Biochemist: This site on plant vacuolar protein sorting-associated protein 35 mixes greasy side chains with charged ones. How does a minibinder cover the first kind without stranding the second away from water?

The target sequence is: MNVFGVENRDTLTHKATGYSAKLLKKPDQCRAVYACSHLFWVDEQDGTKDGERVLLCLKRALRIANAAQQMANATRGSSGPVILFIEILNKYIYFFEKGNPQITSSVLQGLIELIKTEMQSDSTSDPSADAFLASTLRYIQFQKQKGGVMGEKYEPIKV

The starting binder is: AEEEAVKVFEQLFKIVRKFQKIQAKKRRIVRKLKRLIKRLKKKGGDDDSKKLKKKIKKAKKKIKKLRKKINKLADEILDIIDELEDVDDDD

This is the structural model for those sequences.
């Protein structure tokens, strides 16, 4: 999907919605927070690359996602909470591949295990989250099988 | 709780816009600095070389000042993000 691209996350997202009522709910708060990670690491010539602040954003997003899951568990089943963790995992993967030294294979492994545990927690299965996690894990496995520099980066990660 | 979250997000958006604006300004000056350095290497007369060195020094000073401002704004963004947890304690 190249129409929407990476460039839209930092510029158009801030313009399009303006932090309306959508940002009042925990899932939208989580998404706004993990989007802030791109303020601190821009994959362009002369772009900022602040790996520590990227990780701080992503950790905060995880805390918000956890709060959202706790709220959903207390009410009607929502298909949103677990998918937030997988969204954040894909952000971790992005920065991992870009060479953020704060995001190691051990960090990715820990987050993958957390997500598997959260999905094994009871409550209603979320087919969208299942499919997203499966797709993410297939991507990692494909990179390992393909080899090269990126395959070697993923080699320590057990999927 | 929802009204407080909206206020915090409005504050966040405002600071993010300022951060991005200052980042863009720094990037533009970095590009100017690179062009000035390239011109200096190609040699000019003594007058050209002296003017270029002065412009290079001025650009480097401005970049350093903008980096400090960007770092301060980055801390403010993270502080605001921390406030999001506090806003949601009340329900």
């Amino acid at each position: 999907m190249n129409v929407f691209g990476v460039e839209n996350r930092d510029t158009l997202t801030h313009k399009a919605t303006g932090y309306s009522a959508k940002l009042l709910k925990k899932p939208d708060q989580c998404r706004a927070v993990y989007a802030c990670s791109h303020l601190f690491w821009v994959d362009e010539q002369d772009g900022t690359k602040d790996g520590e602040r990227v990780l701080l954003c992503l950790k905060r997003a995880l805390r918000i996602a956890n709060a959202a899951q706790q709220m959903a568990n207390a009410t009607r089943g929502s298909s949103g909470p677990v998918i937030l963790f997988i969204e954040i995992l894909n952000k971790y993967i992005y920065f991992f591949e870009k060479g953020n030294p704060q995001i190691t294979s051990s960090v990715l492994q820990g987050l993958i295990e957390l997500i598997k545990t959260e999905m094994q927690s009871d409550s209603t299965s979320d087919p969208s989250a299942d499919a997203f996690l499966a797709s993410t894990l297939r991507y990692i496995q494909f990179q390992k099988q393909k080899g090269g520099v990126m395959g070697e980066k993923y080699e320590p990660i057990k999927v | 709780a929802e009204e407080e979250a909206v206020k915090v997000f409005e504050q966040l958006f405002k600071i993010v816009r300022k951060f991005q604006k200052i980042q863009a300004k720094k990037r533009r000056i970095v590009r100017k600095l690179k062009r000035l350095i390239k011109r200096l290497k190609k040699k000019g007369g003594d007058d050209d070389s002296k003017k270029l060195k002065k412009k290079i020094k001025k650009a480097k000073k401005k970049i350093k000042k903008l980096r400090k401002k960007i770092n301060k704004l980055a801390d403010e963004i993270l502080d605001i993000i921390d406030e999001l947890e506090d806003v949601d304690d009340d329900d």

Structural biologist: It lays two helices across the site. Every structure and binding effect we discuss is computed, not measured. Each round is compared with the baseline, the best design so far.

Biochemist: True or false: I77V/L78K/E85M would cost the binder some binding.

Structural biologist: True, binding is predicted to weaken. Val77 and Met85 find nonpolar contacts, but position 85 gives up its salt bridges to the target's Arg60 and Arg63. Lys78 leaves the target's Leu56 and brings positive charge near its Arg53. That repulsion may contribute, and the binder settles differently.

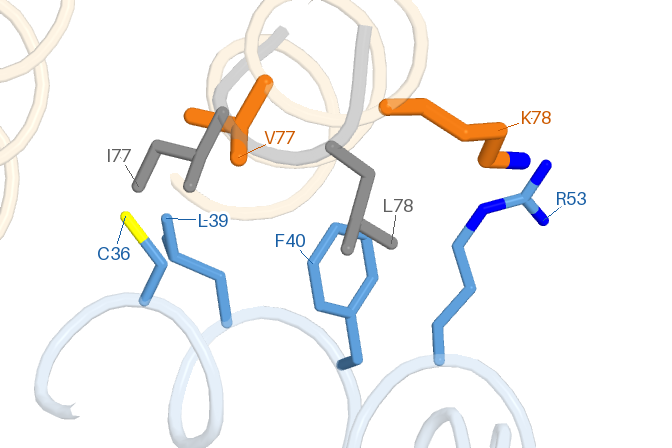
L78K and I77V near the target's Leu39, Phe40 and Arg53, with the old binder overlaid on the new pose, old side chains gray, new ones orange and target residues blue. Each close-up shows one of several predicted models, with close polar atoms joined by dashes; only those that persist from model to model count as bonds in the text.

Biochemist: Does L78K/I81E/D82M undermine what the baseline does well?

Structural biologist: Yes, in the prediction it does. Lys78 again crowds the target's Arg53. Glu81 pairs with that arginine but abandons Ile81's contacts with the target's Val33, Cys36 and Arg60, while Met82 loses the Arg60 salt bridge. The binder moves, and the new ion pair apparently cannot compensate.

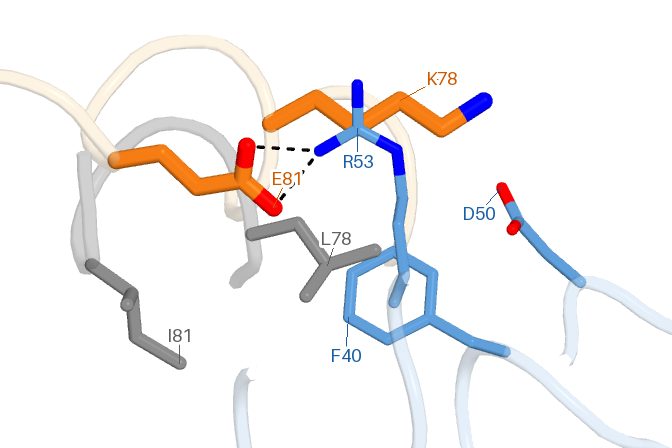
L78K and I81E near the target's Phe40, Asp50 and Arg53, with the old binder overlaid on the new pose.

Biochemist: Does R27Q/D82E leave binding intact?

Structural biologist: Yes, predicted binding is essentially untouched. In the first helix, Gln27 trades a salt bridge with the target's Glu44 for a hydrogen bond to the backbone of its Asp46. Glu82, though longer than aspartate, still pairs with the target's Arg60. We keep the starting design.

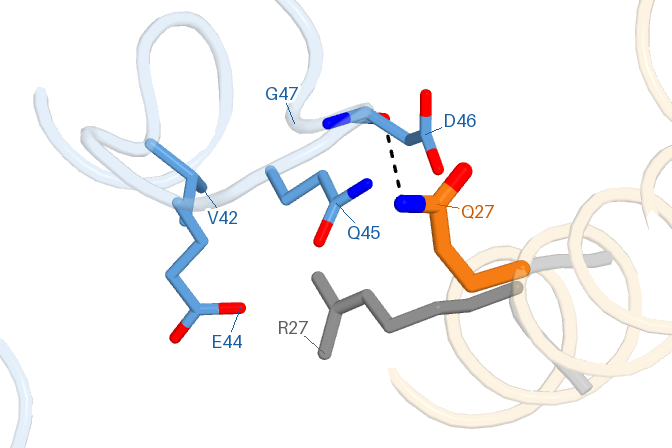
R27Q beside the target's Glu44 and Asp46.

Biochemist: If we introduced V16L/F19T/L78G, should we expect improvement?

Structural biologist: No, expect a decline. Leu16 leaves the target's Leu39 for its Leu12 and Cys36. Thr19 only grazes Leu39, where Phe19 covered both it and the target's Phe40. Gly78 has no side chain to bury and favors helices poorly. The binder repositions, plausibly for want of nonpolar support.

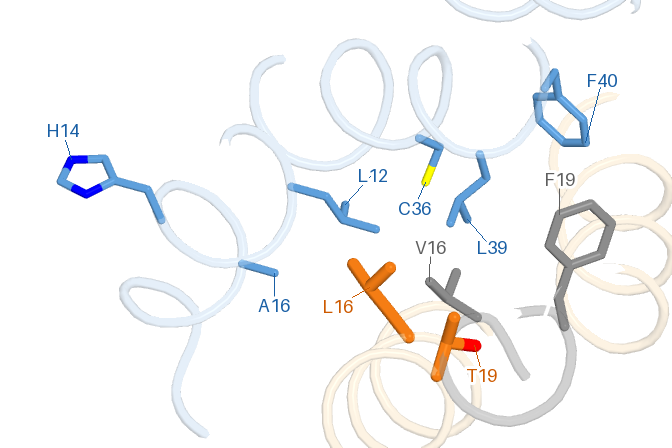
V16L and F19T near the target's Leu12, Cys36, Leu39 and Phe40.

Biochemist: Can L78M/E85V be regarded as beneficial?

Structural biologist: Yes, it is predicted to help, and it becomes the baseline. Flexible Met78 keeps leucine's contacts with the target's Arg53 and Leu56 and adds Phe40 and Cys57. Val85 surrenders its salt bridges but rests against the target's Arg60, Arg63 and Ile64. Arginine's stalk is hydrocarbon, so better nonpolar fit could explain the gain, though neither edit is isolated.

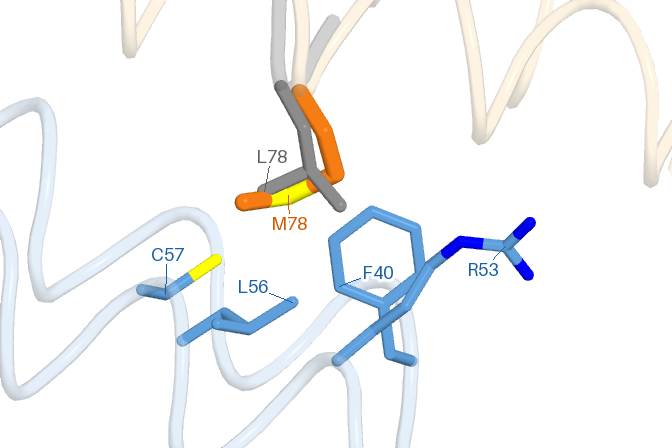
L78M among the target's Phe40, Arg53, Leu56 and Cys57.

Biochemist: True or false: I77M/D82S would sacrifice some binding.

Structural biologist: True, the model predicts a loss. Met77 retains the target's Phe40 and adds Leu39, but Ser82 replaces the salt bridge to the target's Arg60 with a hydrogen bond involving backbone. Since Glu82 was tolerated, I suspect the missing charge, without clearing Met77.

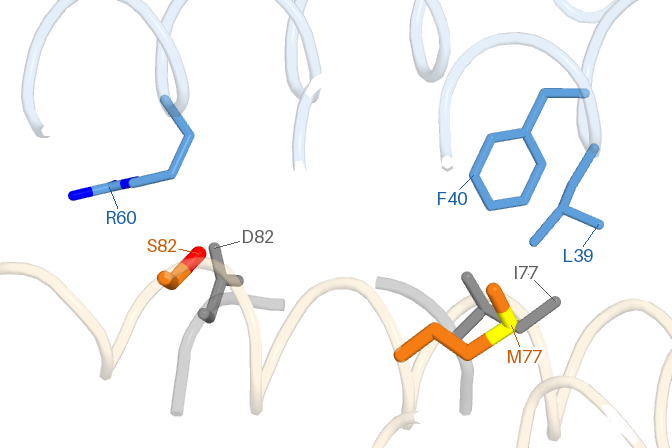
I77M and D82S with the target's Leu39, Phe40 and Arg60.

Biochemist: Does V16I/K34F/V85Y undercut the baseline?

Structural biologist: Yes, severely, by prediction. Ile16 still meets the target's Leu39, but Phe34 cannot form lysine's salt bridge with its Asp46. Tyr85 holds the target's Arg63 while losing Arg60 and Ile64, perhaps because the ring fits badly. The binder shifts, and its Asp88 parts from the target's Lys26.

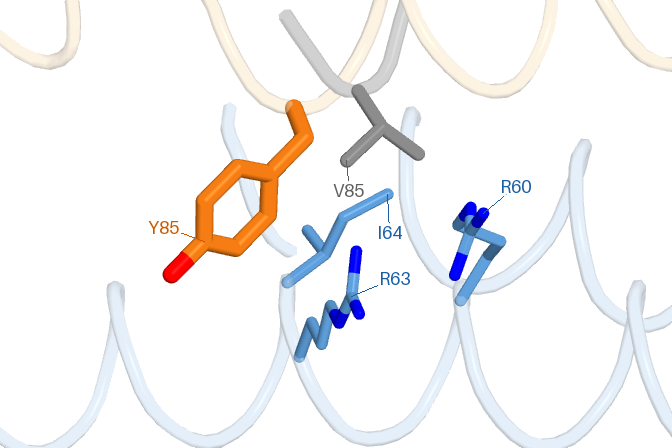
V85Y beside the target's Arg60, Arg63 and Ile64.

Biochemist: Does binding survive E2A/N71L?

Structural biologist: Yes, the computed result hardly moves, and the baseline stands. Position 2, near the binder's tip, has no lasting target contact either way. Leu71 loses asparagine's hydrogen bond to the target's Arg53, suggesting that bond is dispensable.

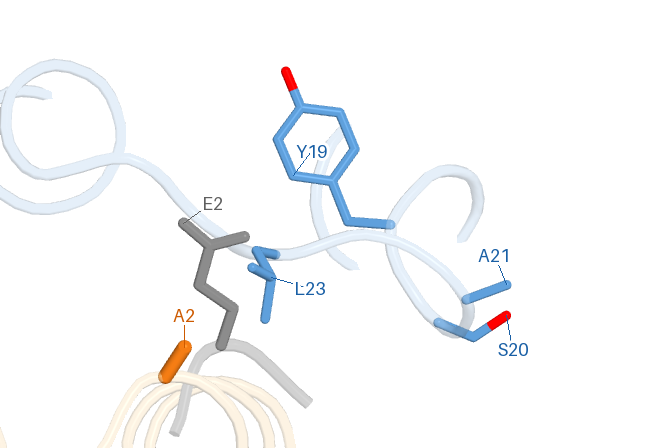
E2A with the target's Tyr19, Ser20, Ala21 and Leu23.

Biochemist: Should we expect E3Y/N71V/D75L to improve the binder?

Structural biologist: No, expect a steep decline. Position 3 stays clear of the target, while Val71 and Leu75 remove both the hydrogen bond and the salt bridge to the target's Arg53. Because N71L was tolerated, Asp75 looks the more important partner, although valine's poor helix propensity could also matter.

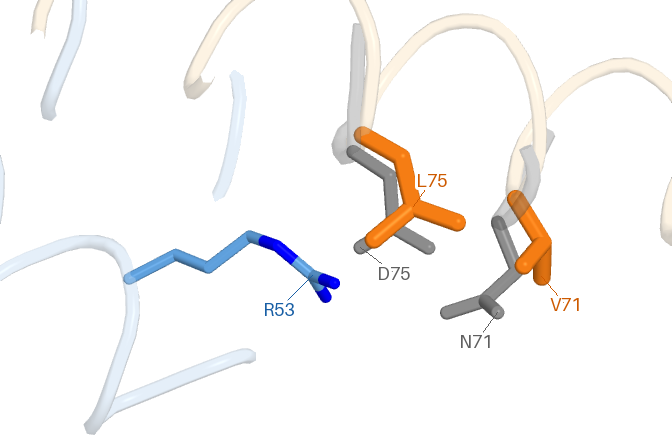
D75L and N71V beside the target's Arg53.

Biochemist: Is V16I/F19W good for engaging the target?

Structural biologist: No, it is predicted to be detrimental. Ile16 keeps the target's Leu39, and Trp19 keeps both Leu39 and Phe40. The binder's Gln20 slips off Leu39, while its Gln23 gains a hydrogen bond to the target's Thr48. Extra bulk may fit less well, but the contacts offer no clear explanation.

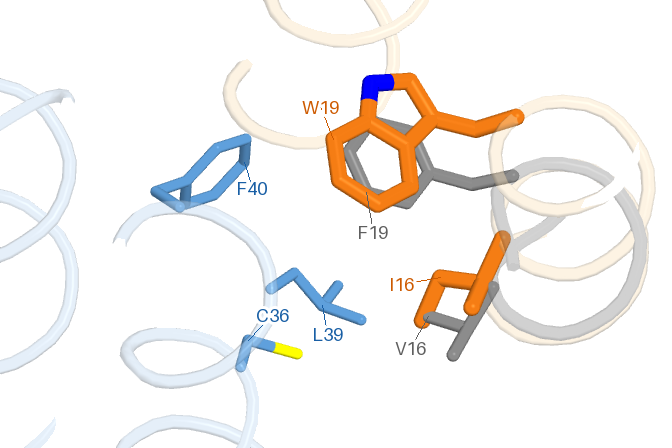
F19W and V16I against the target's Cys36, Leu39 and Phe40.

Biochemist: True or false: Q23F/A74Y/M78Y would cost binding.

Structural biologist: True, and the predicted loss is large. Phe23 reaches the target's Arg9 and Val42, but Tyr74 lets go of its Arg53 and Tyr78 of its Cys57. The binder is displaced, separating its Phe19 from the target's Phe40 and its Lys34 from the target's Asp46. The added rings may be too much to accommodate together.

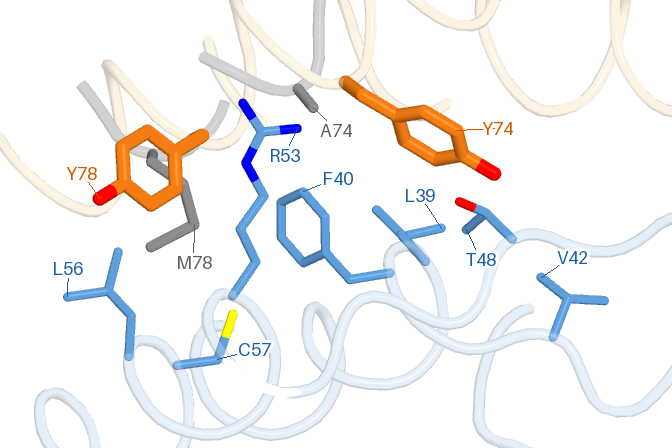
M78Y and A74Y around the target's Phe40, Thr48, Arg53 and Cys57.

Biochemist: Does L84I/D88I undermine the baseline's strengths?

Structural biologist: No, it is predicted to build on them, so both edits carry forward. Ile84 leaves the target's Gln29 and just brushes Ile64. Ile88 exchanges a salt bridge with the target's Lys26 for close contact with Lys26, Gln29 and Ile64. Burying that surface may be worth more than an ion pair competing with water.

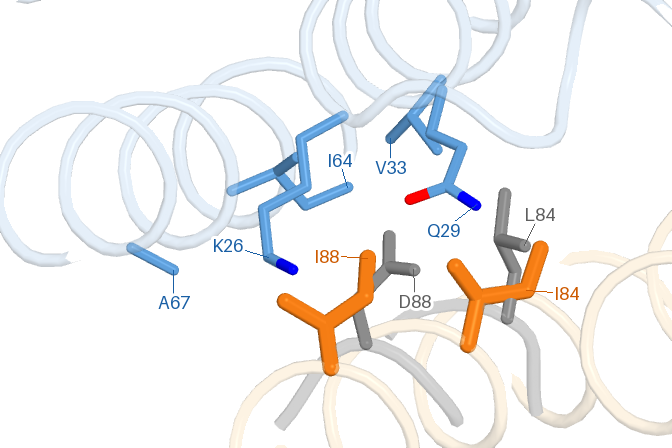
D88I and L84I near the target's Lys26, Gln29 and Ile64.

Biochemist: Does F9M/I84L/D89E leave binding intact?

Structural biologist: Yes, and predicted binding improves, giving a new baseline. Met9 keeps the target's Leu23 and Gln29 but loses Ala32. The restored Leu84 makes only glancing contact. Glu89, a methylene longer than the unengaged aspartate, forms a salt bridge with the target's Arg63. That is an appealing explanation, but the edits share the credit.

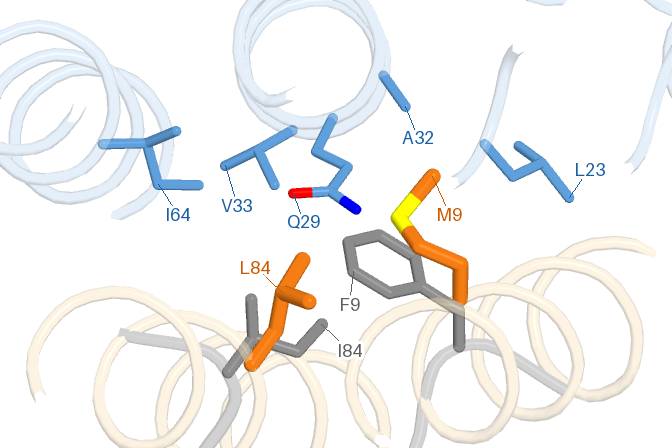
F9M and I84L with the target's Leu23, Gln29, Ala32, Val33 and Ile64.

Biochemist: Would adding V6A/Q20R make the binder better?

Structural biologist: No, expect no meaningful change, so it is not adopted. Ala6 exchanges the target's Leu23 and Leu24 for Lys22. Arg20 still lies against the target's Leu39 but approaches its like-charged Arg9. The binder's Glu2 gains a salt bridge to the target's Lys25, so gains and losses may cancel.

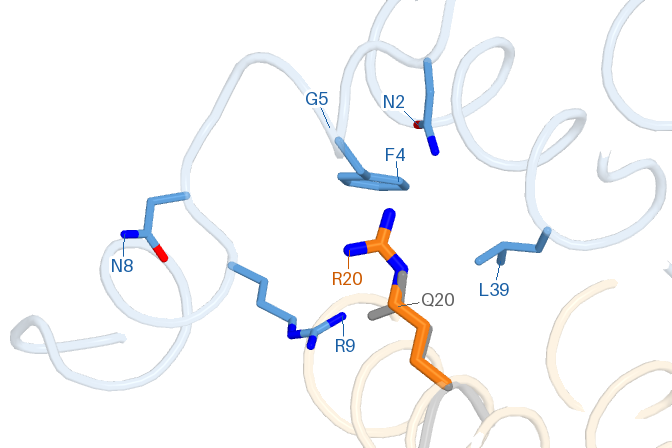
Q20R near the target's Arg9 and Leu39.

Biochemist: Can V6A/F13Y be counted as beneficial?

Structural biologist: No, the prediction makes it inconsequential, and the baseline stays. Ala6 again meets the target's Lys22. Tyr13, with its added hydroxyl, moves from the target's Phe4, Leu23 and Ala32 to Leu24. This end of the first helix seems to accept alternative arrangements.

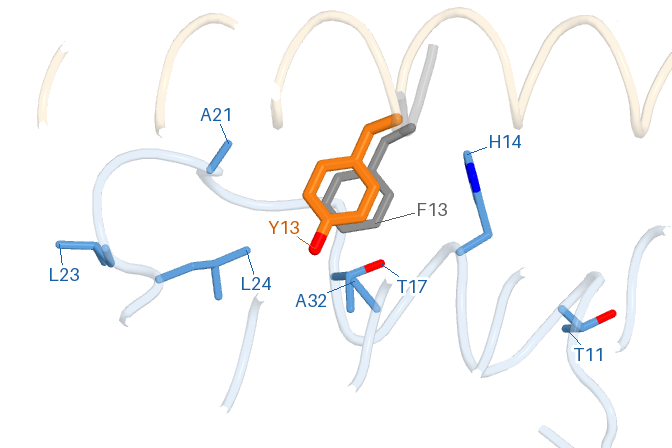
F13Y near the target's Leu23, Leu24 and Ala32.

Biochemist: True or false: V16L/L84K/E89I would give up binding.

Structural biologist: True, predicted binding falls sharply. Leu16 swaps the target's Phe4 for Cys36, Lys84 finds no partner, and Ile89 trades the salt bridge with the target's Arg63 for nonpolar contact with Arg63, Ile64 and Ala67. The binder's Phe19, Gln20 and Lys34 also lose contacts. Extra nonpolar surface is evidently no guarantee, though no single edit can be blamed.

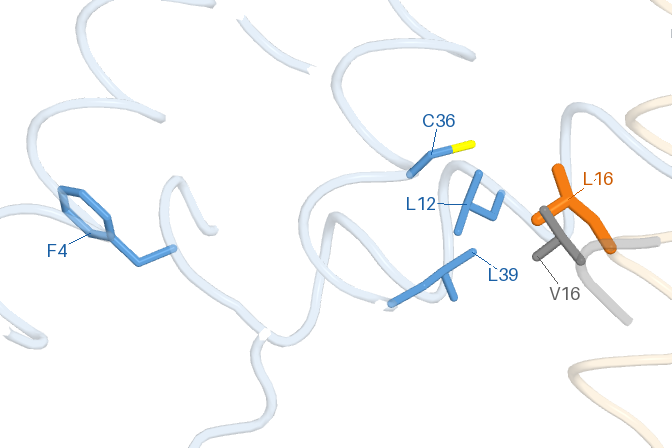
V16L among the target's Phe4, Leu12, Cys36 and Leu39.

Biochemist: Does E2A/F13Y erode what the baseline achieves?

Structural biologist: No, it keeps pace in the prediction without replacing it. Ala2 skims the target's Leu24. Tyr13 this time retains the target's Leu23 while losing Phe4 and Ala32, again suggesting that the ring's exact placement matters little.

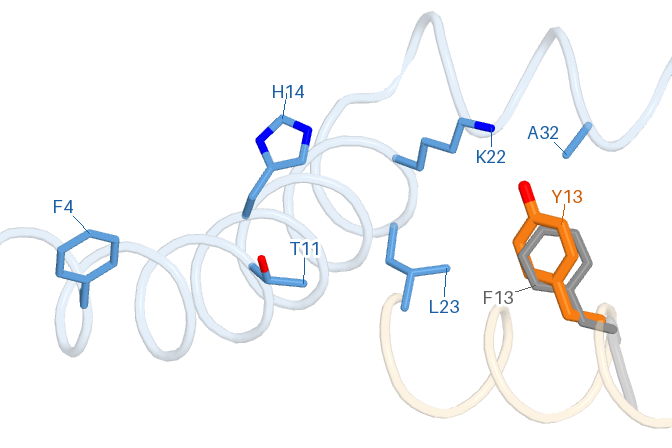
F13Y with the target's Phe4, Leu23 and Ala32.

Biochemist: Does Q20R/L36A preserve binding?

Structural biologist: Yes, modelled binding is about the same, and the baseline holds. Arg20 touches the target's Leu39 as glutamine did, presumably through its hydrocarbon stalk. The binder's position 36 is off the interface as either leucine or alanine.

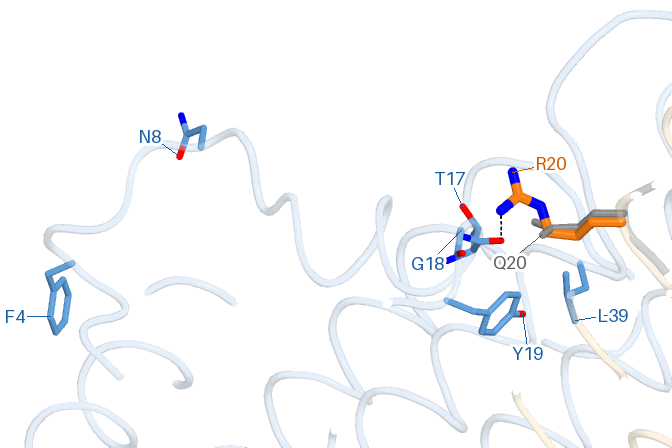
Q20R near the target's Phe4, Asn8 and Leu39.

Biochemist: Which design comes out best overall?

Structural biologist: The one carrying F9M/L78M/E85V/D88I/D89E. It is predicted to bind far better than the start, with a confidently modelled interface.

Its sequence is: AEEEAVKVMEQLFKIVRKFQKIQAKKRRIVRKLKRLIKRLKKKGGDDDSKKLKKKIKKAKKKIKKLRKKINKLADEIMDIIDELVDVIEDD

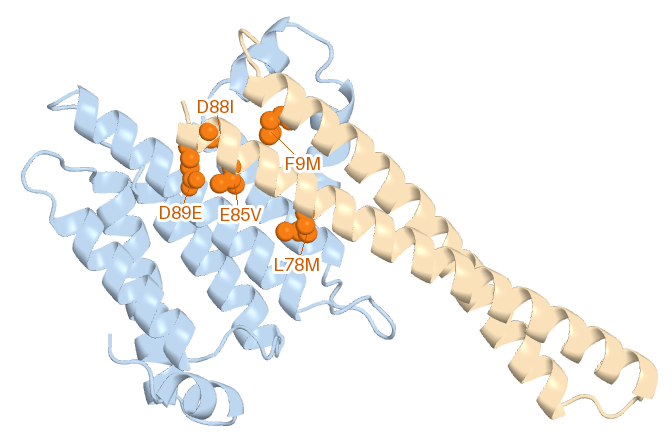
The final complex, with the target pale blue, the binder pale orange and side chains that differ from the start as orange spheres.

Biochemist: So what does this target want from a binder?

Structural biologist: The predictions favor a fitted nonpolar core bordered by complementary charges, though grouped edits make each position's role an inference. On the binder's second helix, they favor flexible Met78 among the target's Phe40, Leu56 and Cys57, supported by small Ala74 and aliphatic Ile77 and Ile81. Branched Val85 and Ile88 cover the target's Ile64 and nearby arginine and lysine stalks. On the first helix, Val16 and Phe19 cover the target's Leu39, and Met9 meets its Leu23.

For charge, they favor acids at binder positions 75, 82 and 89, facing the target's Arg53, Arg60 and Arg63, and Lys34 opposite the target's Asp46. Binder positions 2, 6, 13, 20, 27 and 71 tolerate some variation.

The designs predicted to bind less well suggest what to avoid: lysine or glycine at binder position 78, charge at 81, larger residues at 16, threonine or tryptophan at 19, tyrosine at 74, 78 or 85, and removing those bordering charges.